# Mutating a nanobody against a Chloroflexia ABM domain protein

The target is an ABM domain-containing protein from a Chloroflexia bacterium, and the sequence used may be just one domain of it. The site is largely helical, mixing hydrophobic and charged side chains, and also takes in part of a strand and a proline-rich loop.

Target sequence: MAVAFVRDIPGVAPEVYDAIVAQMGLDEEPPVGLIVHAAGSFGENTWREIEVWDSREAWETFYRDRIVPAVVRVLVESVLDGPPPPEPEYMDVHDLIQ

Starting nanobody: QVQLQESGGGLVQPGGSLRLSCAASGSVSRVLDAGWYRQDPGKGRELVALIRILMAIEYAGSVKGRFTISRDNAKNTVYLEMSSLKPEDTAVYYCNAWVLLRDGGLEDFWGQGTQVTVSS

Predicted complex (target, then binder):
Amino acid sequence: MAVAFVRDIPGVAPEVYDAIVAQMGLDEEPPVGLIVHAAGSFGENTWREIEVWDSREAWETFYRDRIVPAVVRVLVESVLDGPPPPEPEYMDVHDLIQ
Amino acid sequence: QVQLQESGGGLVQPGGSLRLSCAASGSVSRVLDAGWYRQDPGKGRELVALIRILMAIEYAGSVKGRFTISRDNAKNTVYLEMSSLKPEDTAVYYCNAWVLLRDGGLEDFWGQGTQVTVSS
Repeated sequence: MAVAFVRDIPGVAPEVYDAIVAQMGLDEEPPVGLIVHAAGSFGENTWREIEVWDSREAWETFYRDRIVPAVVRVLVESVLDGPPPPEPEYMDVHDLIQ
Repeated sequence: QVQLQESGGGLVQPGGSLRLSCAASGSVSRVLDAGWYRQDPGKGRELVALIRILMAIEYAGSVKGRFTISRDNAKNTVYLEMSSLKPEDTAVYYCNAWVLLRDGGLEDFWGQGTQVTVSS
């Protein structure tokens, strides 16, 4: 079952986000199971990501295999010492129109 | 090489408290995601608590509100504070950590386990 959720990450600047994405090499190795990804500044000091994936398992695999290594290589100090973002409220996707 | 050393297990009466520690030593630059799992005899390992760098802390439903996972990054140590312990919490508790090695590698490690026994 496809899943959708929102991630709100405090203190992430667009330039930092861009550096993390560049580290992943998505053009050469596209994300497996990604349906929709949208990301941008939200409110005063929050980076918002909107995610739709083929399954929660596909998202968690990408988090571990691609996101964490990229973050470690770009933001070792600030990420490793900062608070984690809140747990996403996962939603089963009943209807998806693209 | 990296070793995870669990400590803090033991025998406790129902309603009691224990604090488990998991210290990573060796060629460790930083502990990343880490967690506590437990195992009853003849069963697979069950997630108890998971602390992640980019995702929220996760608890098994049976321990939520009673157990707290935390970390001390300066000591490369992960803790599990266990309160309101029940006989059902009796198990071997294992630490798992995903570790950034000093050479830049990323690797999982498991501890050897620490026994927690809750009985009267």

Every structure and binding outcome here comes from computer prediction, and none has been measured in an experiment. Residues are numbered sequentially along each chain, not by an antibody scheme. All mutations are in the nanobody's binding loops, CDR1 to CDR3. Each round modifies the current lead, the best design so far. The first lead is the starting nanobody, which cannot be placed on the target with confidence.

## Round 1

Up, down or flat: where does predicted binding go with arginine 52 to threonine plus alanine 56 to isoleucine?

Down. Neither the lead nor this CDR2 variant has a reliable placement, so contacts cannot explain the drop, and neither mutation can be singled out. Both are discarded.

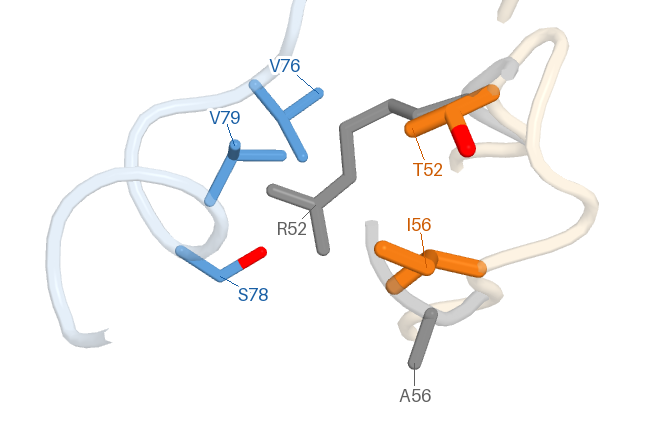
Arginine 52 to threonine and alanine 56 to isoleucine, overlaid near target Val76, Ser78 and Val79, with old side chains gray, new ones orange and target residues blue. Each close-up shows one of several predicted models, with close polar atoms joined by dashes; the discussion ignores those that don't recur across predictions.

## Round 2

Is the aspartate 108 to tyrosine variant expected to keep, gain or lose binding?

It is likely to lose binding. An aromatic ring replaces a negative charge in CDR3, but the complex is uncertain before and after, so no contact accounts for the result. Asp108 stays.

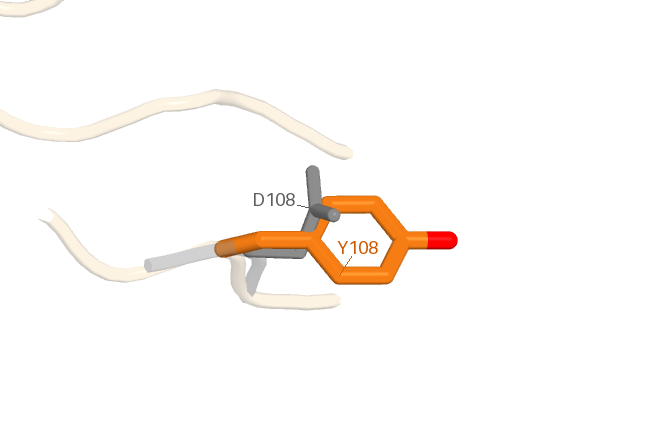
Aspartate 108 to tyrosine in overlay, with no target residue near enough to draw.

## Round 3

Would alanine 56 to arginine improve on the current lead?

No, it is a predicted setback. A long, positively charged side chain replaces a methyl group, and the nanobody still finds no dependable position. The cause is unclear, and the starting design remains the lead.

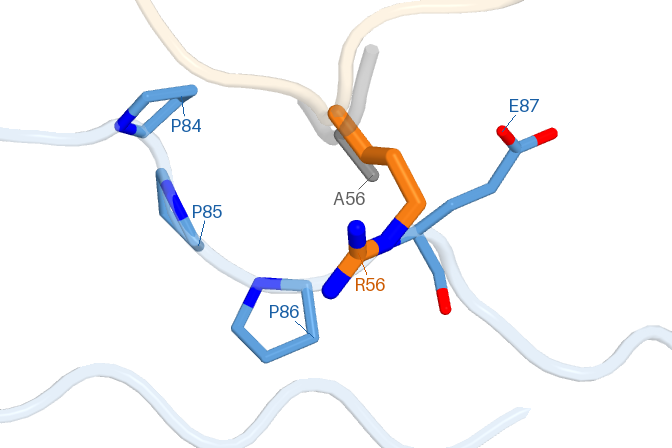
Alanine 56 to arginine beside target Pro84, Pro85, Pro86 and Glu87.

## Round 4

Would arginine 30 to histidine be predicted to mature affinity?

Yes, modelled affinity rises, and the variant becomes the current lead. An interface can now be read, with His30 in CDR1 resting against the target's Leu80. A compact, mostly neutral ring may suit that hydrophobic neighbor, though there is no reliable earlier complex for comparison.

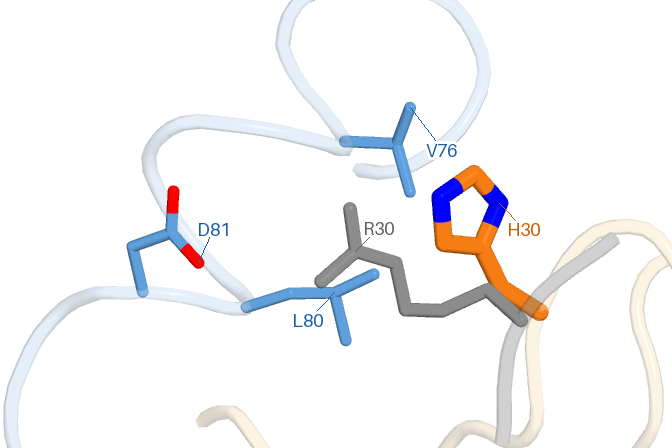
Arginine 30 to histidine near target Val76, Leu80 and Asp81.

## Round 5

Does predicted binding go up, go down or stay flat with leucine 54 to asparagine plus methionine 55 to leucine?

Down, sharply. In the lead, Leu54 lies against target Tyr63, Val71 and Val79, while its backbone hydrogen-bonds to Arg7 and Tyr63. Met55 touches target Trp59, Tyr63 and Pro88. The variant has no trustworthy placement. A smaller, polar residue at 54 or a branched one at 55 could spoil this fit, and neither is kept.

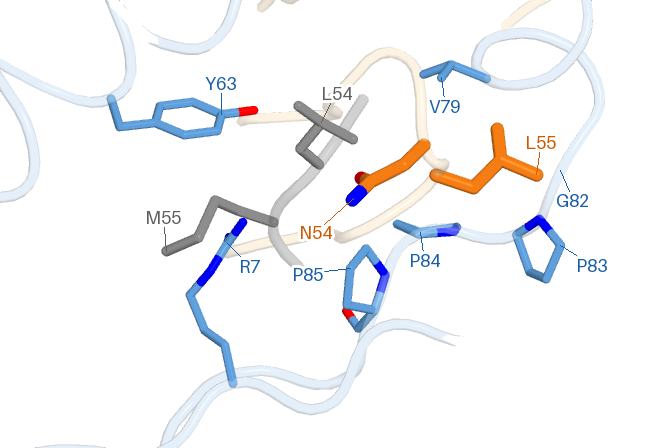
Leucine 54 to asparagine and methionine 55 to leucine, overlaid near target Arg7, Tyr63 and Val79.

## Round 6

Should leucine 32 to serine plus leucine 54 to arginine be expected to keep, gain or lose binding?

They are likely to lose a great deal. The lead's Leu32 meets target Val72, and its Leu54 sits among Tyr63, Val71 and Val79. Shrinking one and charging the other plausibly costs hydrophobic contact, though their shares cannot be separated. The docking becomes uncertain, and the lead stands.

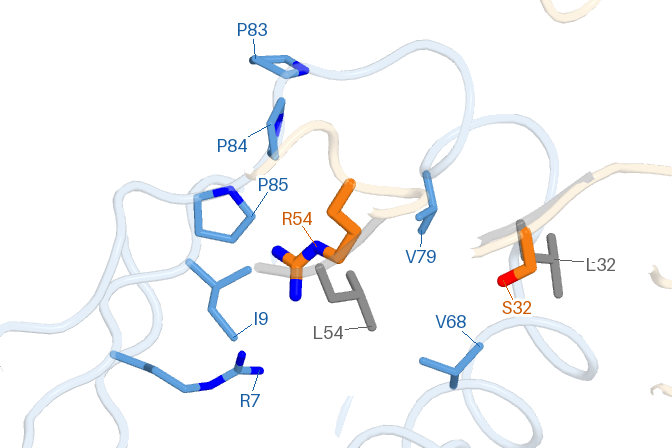
Leucine 32 to serine and leucine 54 to arginine, overlaid near target Arg7, Ile9, Val68 and Val79.

## Round 7

Would swapping the current lead for the leucine 54 to histidine variant give a better design?

No, it is predicted to be a lateral change. The nanobody shifts, and His54 trades leucine's contacts with target Arg7, Tyr63 and Val71 for the stretch from Gly82 to Pro85. It still touches Val79, and hydrogen-bonds to the backbone of Val79, Gly82 and Pro83.

Elsewhere, the nanobody's Leu100 reaches target Val76, but Asp33 loses its hydrogen bond to target Tyr63, Met55 leaves that ring, and Ala56 loses its backbone bond to target Pro85. Gains and losses seem to cancel, and Leu54 stays.

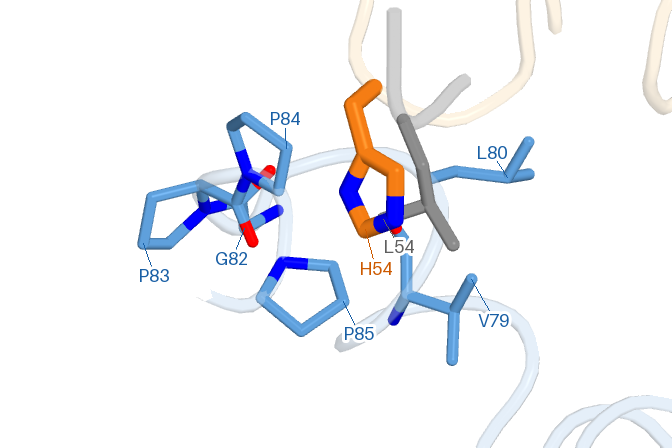
Leucine 54 to histidine, overlaid beside target Val79, Leu80 and Gly82 through Pro85.

## Round 8

Does histidine 30 to tryptophan count as an affinity-maturing change in the prediction?

No, computed affinity erodes. His30 touches target Leu80, and a larger ring might seem to offer more contact, yet the variant cannot be positioned reliably. Tryptophan may be too bulky or too nonpolar here. His30 remains.

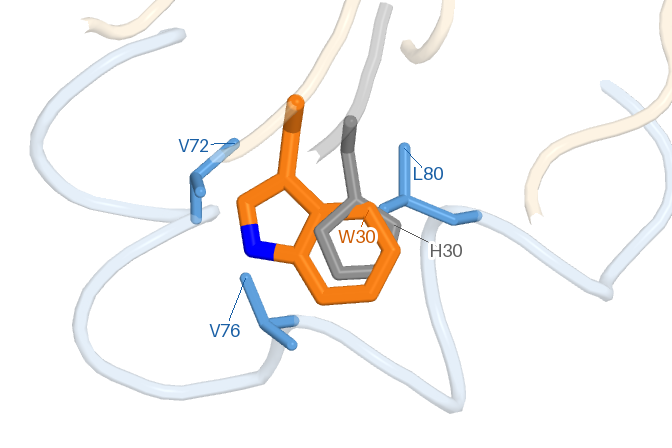
Histidine 30 to tryptophan near target Val72, Val76 and Leu80.

## Round 9

Up, down or flat: what do aspartate 33 to asparagine and isoleucine 53 to leucine together do to predicted binding?

Down, by a wide margin. The lead's Asp33 touches and hydrogen-bonds to target Tyr63, and its Ile53 fits against Val68 and Val79. Although both mutations look conservative, no credible complex remains. This pair cannot distinguish lost charge from altered branching, and both are dropped.

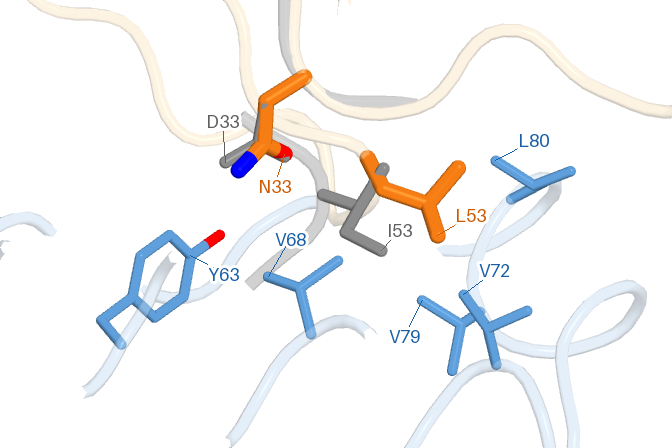
Aspartate 33 to asparagine and isoleucine 53 to leucine, overlaid near target Tyr63, Val68 and Val79.

## Round 10

What is expected of leucine 32 to aspartate plus leucine 54 to valine: binding kept, gained or lost?

A large loss is likely, and the placement becomes unreliable. Aspartate brings a charge where Leu32 meets target Val72, while valine shortens the side chain that reaches Tyr63, Val71 and Val79. Either could be responsible, and both leucines stay.

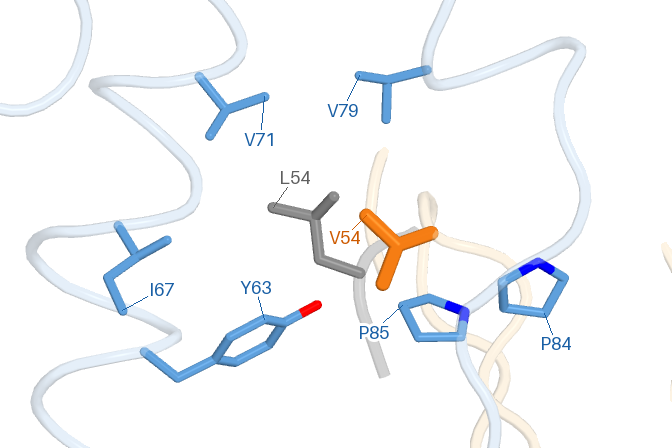
Leucine 54 to valine, overlaid near target Tyr63, Ile67, Val71 and Val79.

## Round 11

Would histidine 30 to leucine be a step up from the current lead?

No, the prediction is a setback. Leucine looks a natural partner for target Leu80, which His30 touches, but the docking turns uncertain and the mutation is rejected. Since leucine is much smaller than tryptophan, bulk alone is unlikely to explain both results.

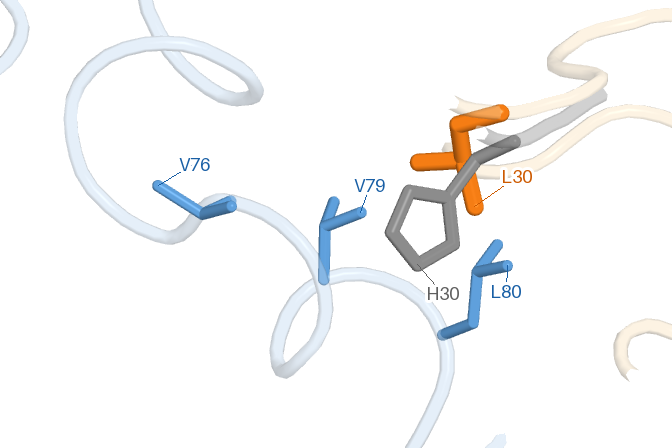
Histidine 30 to leucine near target Val76, Val79 and Leu80.

## Round 12

Is aspartate 33 to asparagine, on its own, predicted to mature affinity?

No, it erodes modelled affinity severely, leaving no dependable complex. Asparagine has nearly the same shape but no charge, suggesting that the carboxylate matters, perhaps as a stronger hydrogen-bond acceptor for target Tyr63. This mutation could account for round 9 by itself, so leucine at 53 remains unjudged. Asp33 stays.

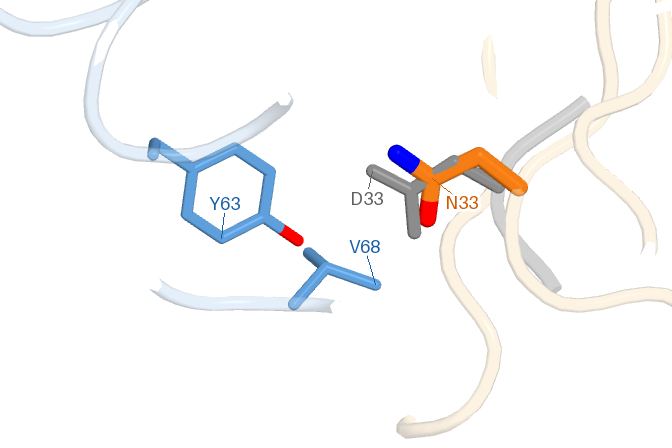
Aspartate 33 to asparagine, overlaid near target Tyr63 and Val68.

## Round 13

With arginine 52 to glycine plus isoleucine 53 to alanine, is predicted binding up, down or flat?

Far down. In the lead, Arg52 leans on target Tyr63 and Ile53 on Val68 and Val79. Trimming both probably strips CDR2 of useful contact surface, and glycine may also loosen the loop. The variant has no secure position and is discarded.

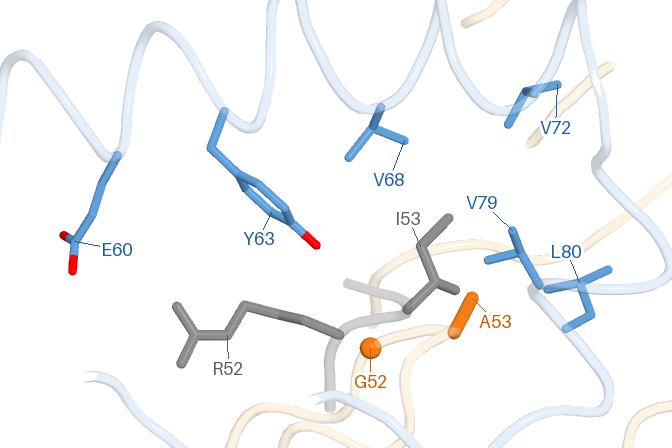
Arginine 52 to glycine and isoleucine 53 to alanine, overlaid near target Glu60, Tyr63, Val68 and Val79.

## Round 14

Is the histidine 30 to phenylalanine variant likely to keep, gain or lose binding?

It is predicted to lose binding. Phenylalanine keeps a flat ring where His30 meets target Leu80, but lacks histidine's nitrogens, and the placement becomes doubtful. Three hydrophobic replacements have now fallen short, hinting that this position benefits from a polar group. The lead is unchanged.

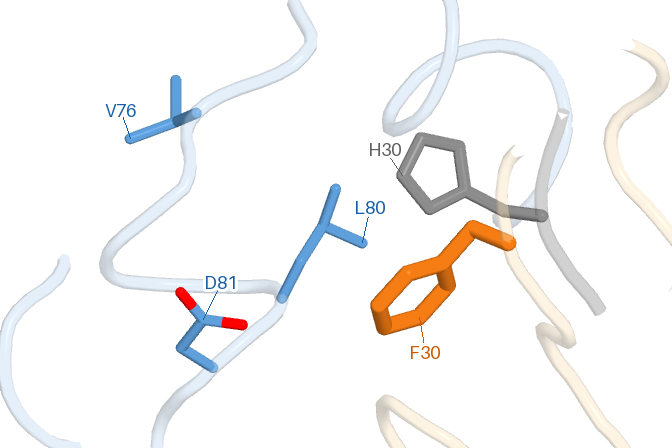
Histidine 30 to phenylalanine near target Val76, Leu80 and Asp81.

## Round 15

Would alanine 56 to proline plus leucine 100 to methionine improve on the current lead?

Yes, it is a predicted improvement, and both mutations are carried forward. In CDR3, Leu100 touches only target Val72, whereas the longer, more flexible Met100 reaches Pro69, Val72 and Arg73. In CDR2, Ala56 contacts target Pro86 and Glu87 and makes a backbone hydrogen bond with Pro85. Pro56, lacking the amide hydrogen for that bond, only grazes Pro84.

The nanobody also shifts. His30 gains target Val72, Leu32 gains Pro69, and Asp33 exchanges its hydrogen bond to Tyr63 for a salt bridge with Arg64. Leu54 loses its backbone bond to target Arg7 and its packing against Tyr63. Methionine's reach or proline's stiffness may help, but neither can be credited alone.

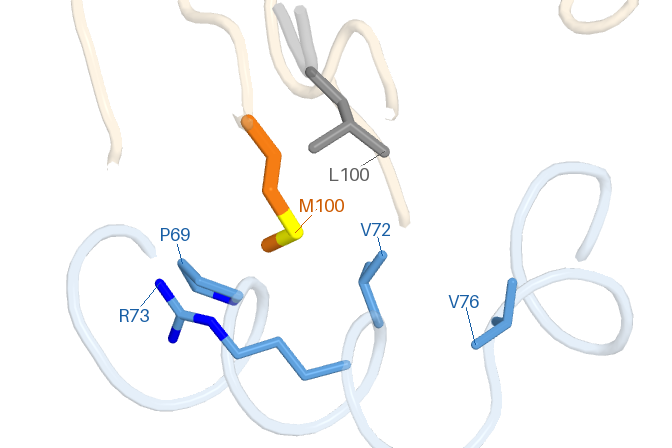
Leucine 100 to methionine beside target Pro69, Val72, Arg73 and Val76.

## Round 16

Would leucine 54 to tyrosine be expected to mature affinity?

No, predicted affinity falls steeply. In this lead, Leu54 hydrogen-bonds to target Tyr63 through its backbone. Tyrosine could do the same, so the contacts do not explain why the complex becomes uncertain. Its ring may be too large for a position that earlier tolerated histidine. Leu54 stays.

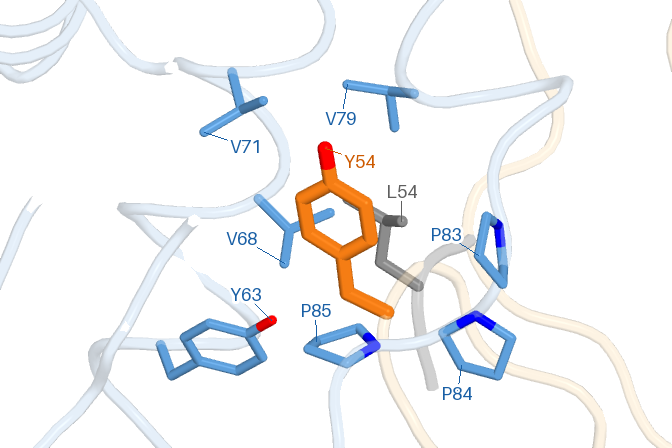
Leucine 54 to tyrosine near target Tyr63, Val68, Val71 and Val79.

## Round 17

Up, down or flat: how does histidine 30 to arginine affect predicted binding?

Up, greatly, and the variant becomes the current lead. His30 touches target Val72 and Leu80. Arg30 keeps Leu80 and forms salt bridges with Glu77 and Asp81, its long stem suiting the leucine and its charged tip the acids.

As the nanobody moves, Arg52 escapes the like charge of target Arg64 and pairs with Glu60. Asp33 leaves Arg64 to touch and hydrogen-bond to Tyr63 again, while Leu32 lets go of Pro69. This mutation reverses round 4, so arginine's value apparently depends on Pro56, Met100 or both.

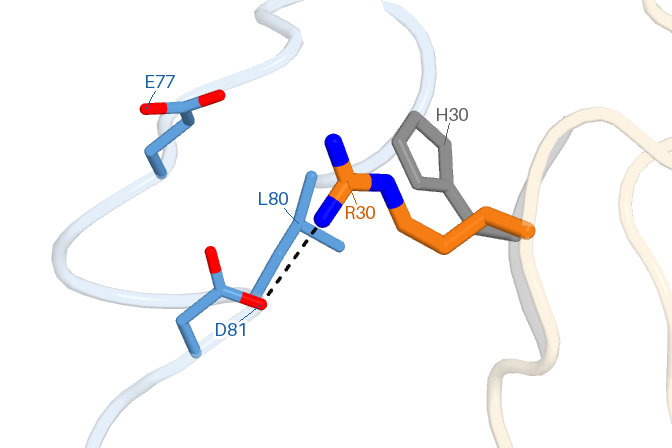
Histidine 30 to arginine, overlaid beside target Glu77, Leu80 and Asp81.

## Round 18

Is arginine 52 to threonine expected to keep, gain or lose binding?

It is likely to lose heavily. Arg52 forms a salt bridge with target Glu60 and lies against Tyr63. Short, neutral threonine cannot form that bridge and probably misses the ring, and the variant has no reliable placement. Arg52 is retained.

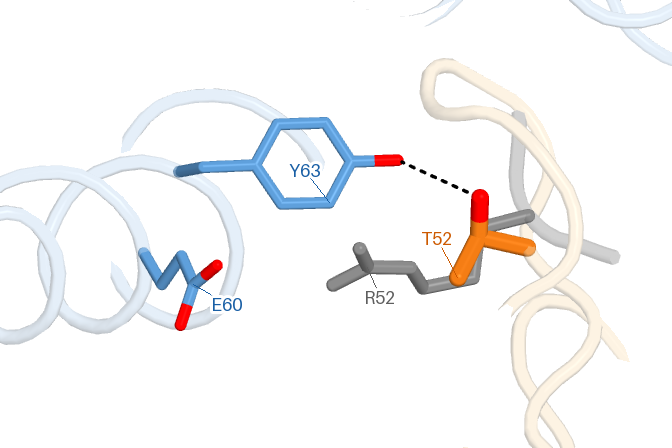
Arginine 52 to threonine near target Glu60 and Tyr63.

## What the predictions favor at this site

The best design overall comes from round 17. It has a confidently modelled interface and is predicted to bind far better than the start, from which it differs only by alanine 56 to proline and leucine 100 to methionine.

Final nanobody: QVQLQESGGGLVQPGGSLRLSCAASGSVSRVLDAGWYRQDPGKGRELVALIRILMPIEYAGSVKGRFTISRDNAKNTVYLEMSSLKPEDTAVYYCNAWVMLRDGGLEDFWGQGTQVTVSS

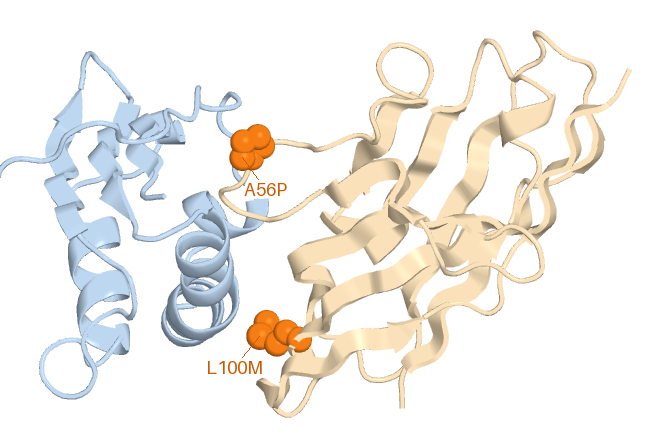
The final complex, with the target pale blue, the nanobody pale orange and the changed side chains, Pro56 and Met100, as orange spheres.

The predictions favor hydrophobic side chains over the target's nonpolar surface. The nanobody's Leu32 meets target Val72, Ile53 meets Val68 and Leu80, Leu54 meets Val79, and Met55 meets Trp59 and Tyr63. Pro56 and Ile57 rest on the target's proline-rich loop. In CDR3, Met100 covers target Val72 and Leu75, with Trp98 and Leu106 extending the contact along the helix.

They also favor complementary charges: arginine at 30 for target Glu77 and Asp81, arginine at 52 for Glu60, and aspartate at 108 for Arg64. Target Tyr63 is a hub, hydrogen-bonded by the nanobody's Asp33 and the backbone of Ile53. The nanobody's Glu58 sits near the like charge of target Glu60, a possible weakness that is untested.

The predictions argue against hydrophobic replacements at 30, neutralizing Asp33, shortening Arg52 and putting tyrosine at 54. Paired mutations that shrink or add polarity to the hydrophobic residues at 32, 53 and 54 also fare poorly, though individual blame is uncertain. These preferences depend on context: arginine at 30 is favored over histidine only once Pro56 and Met100 are in place.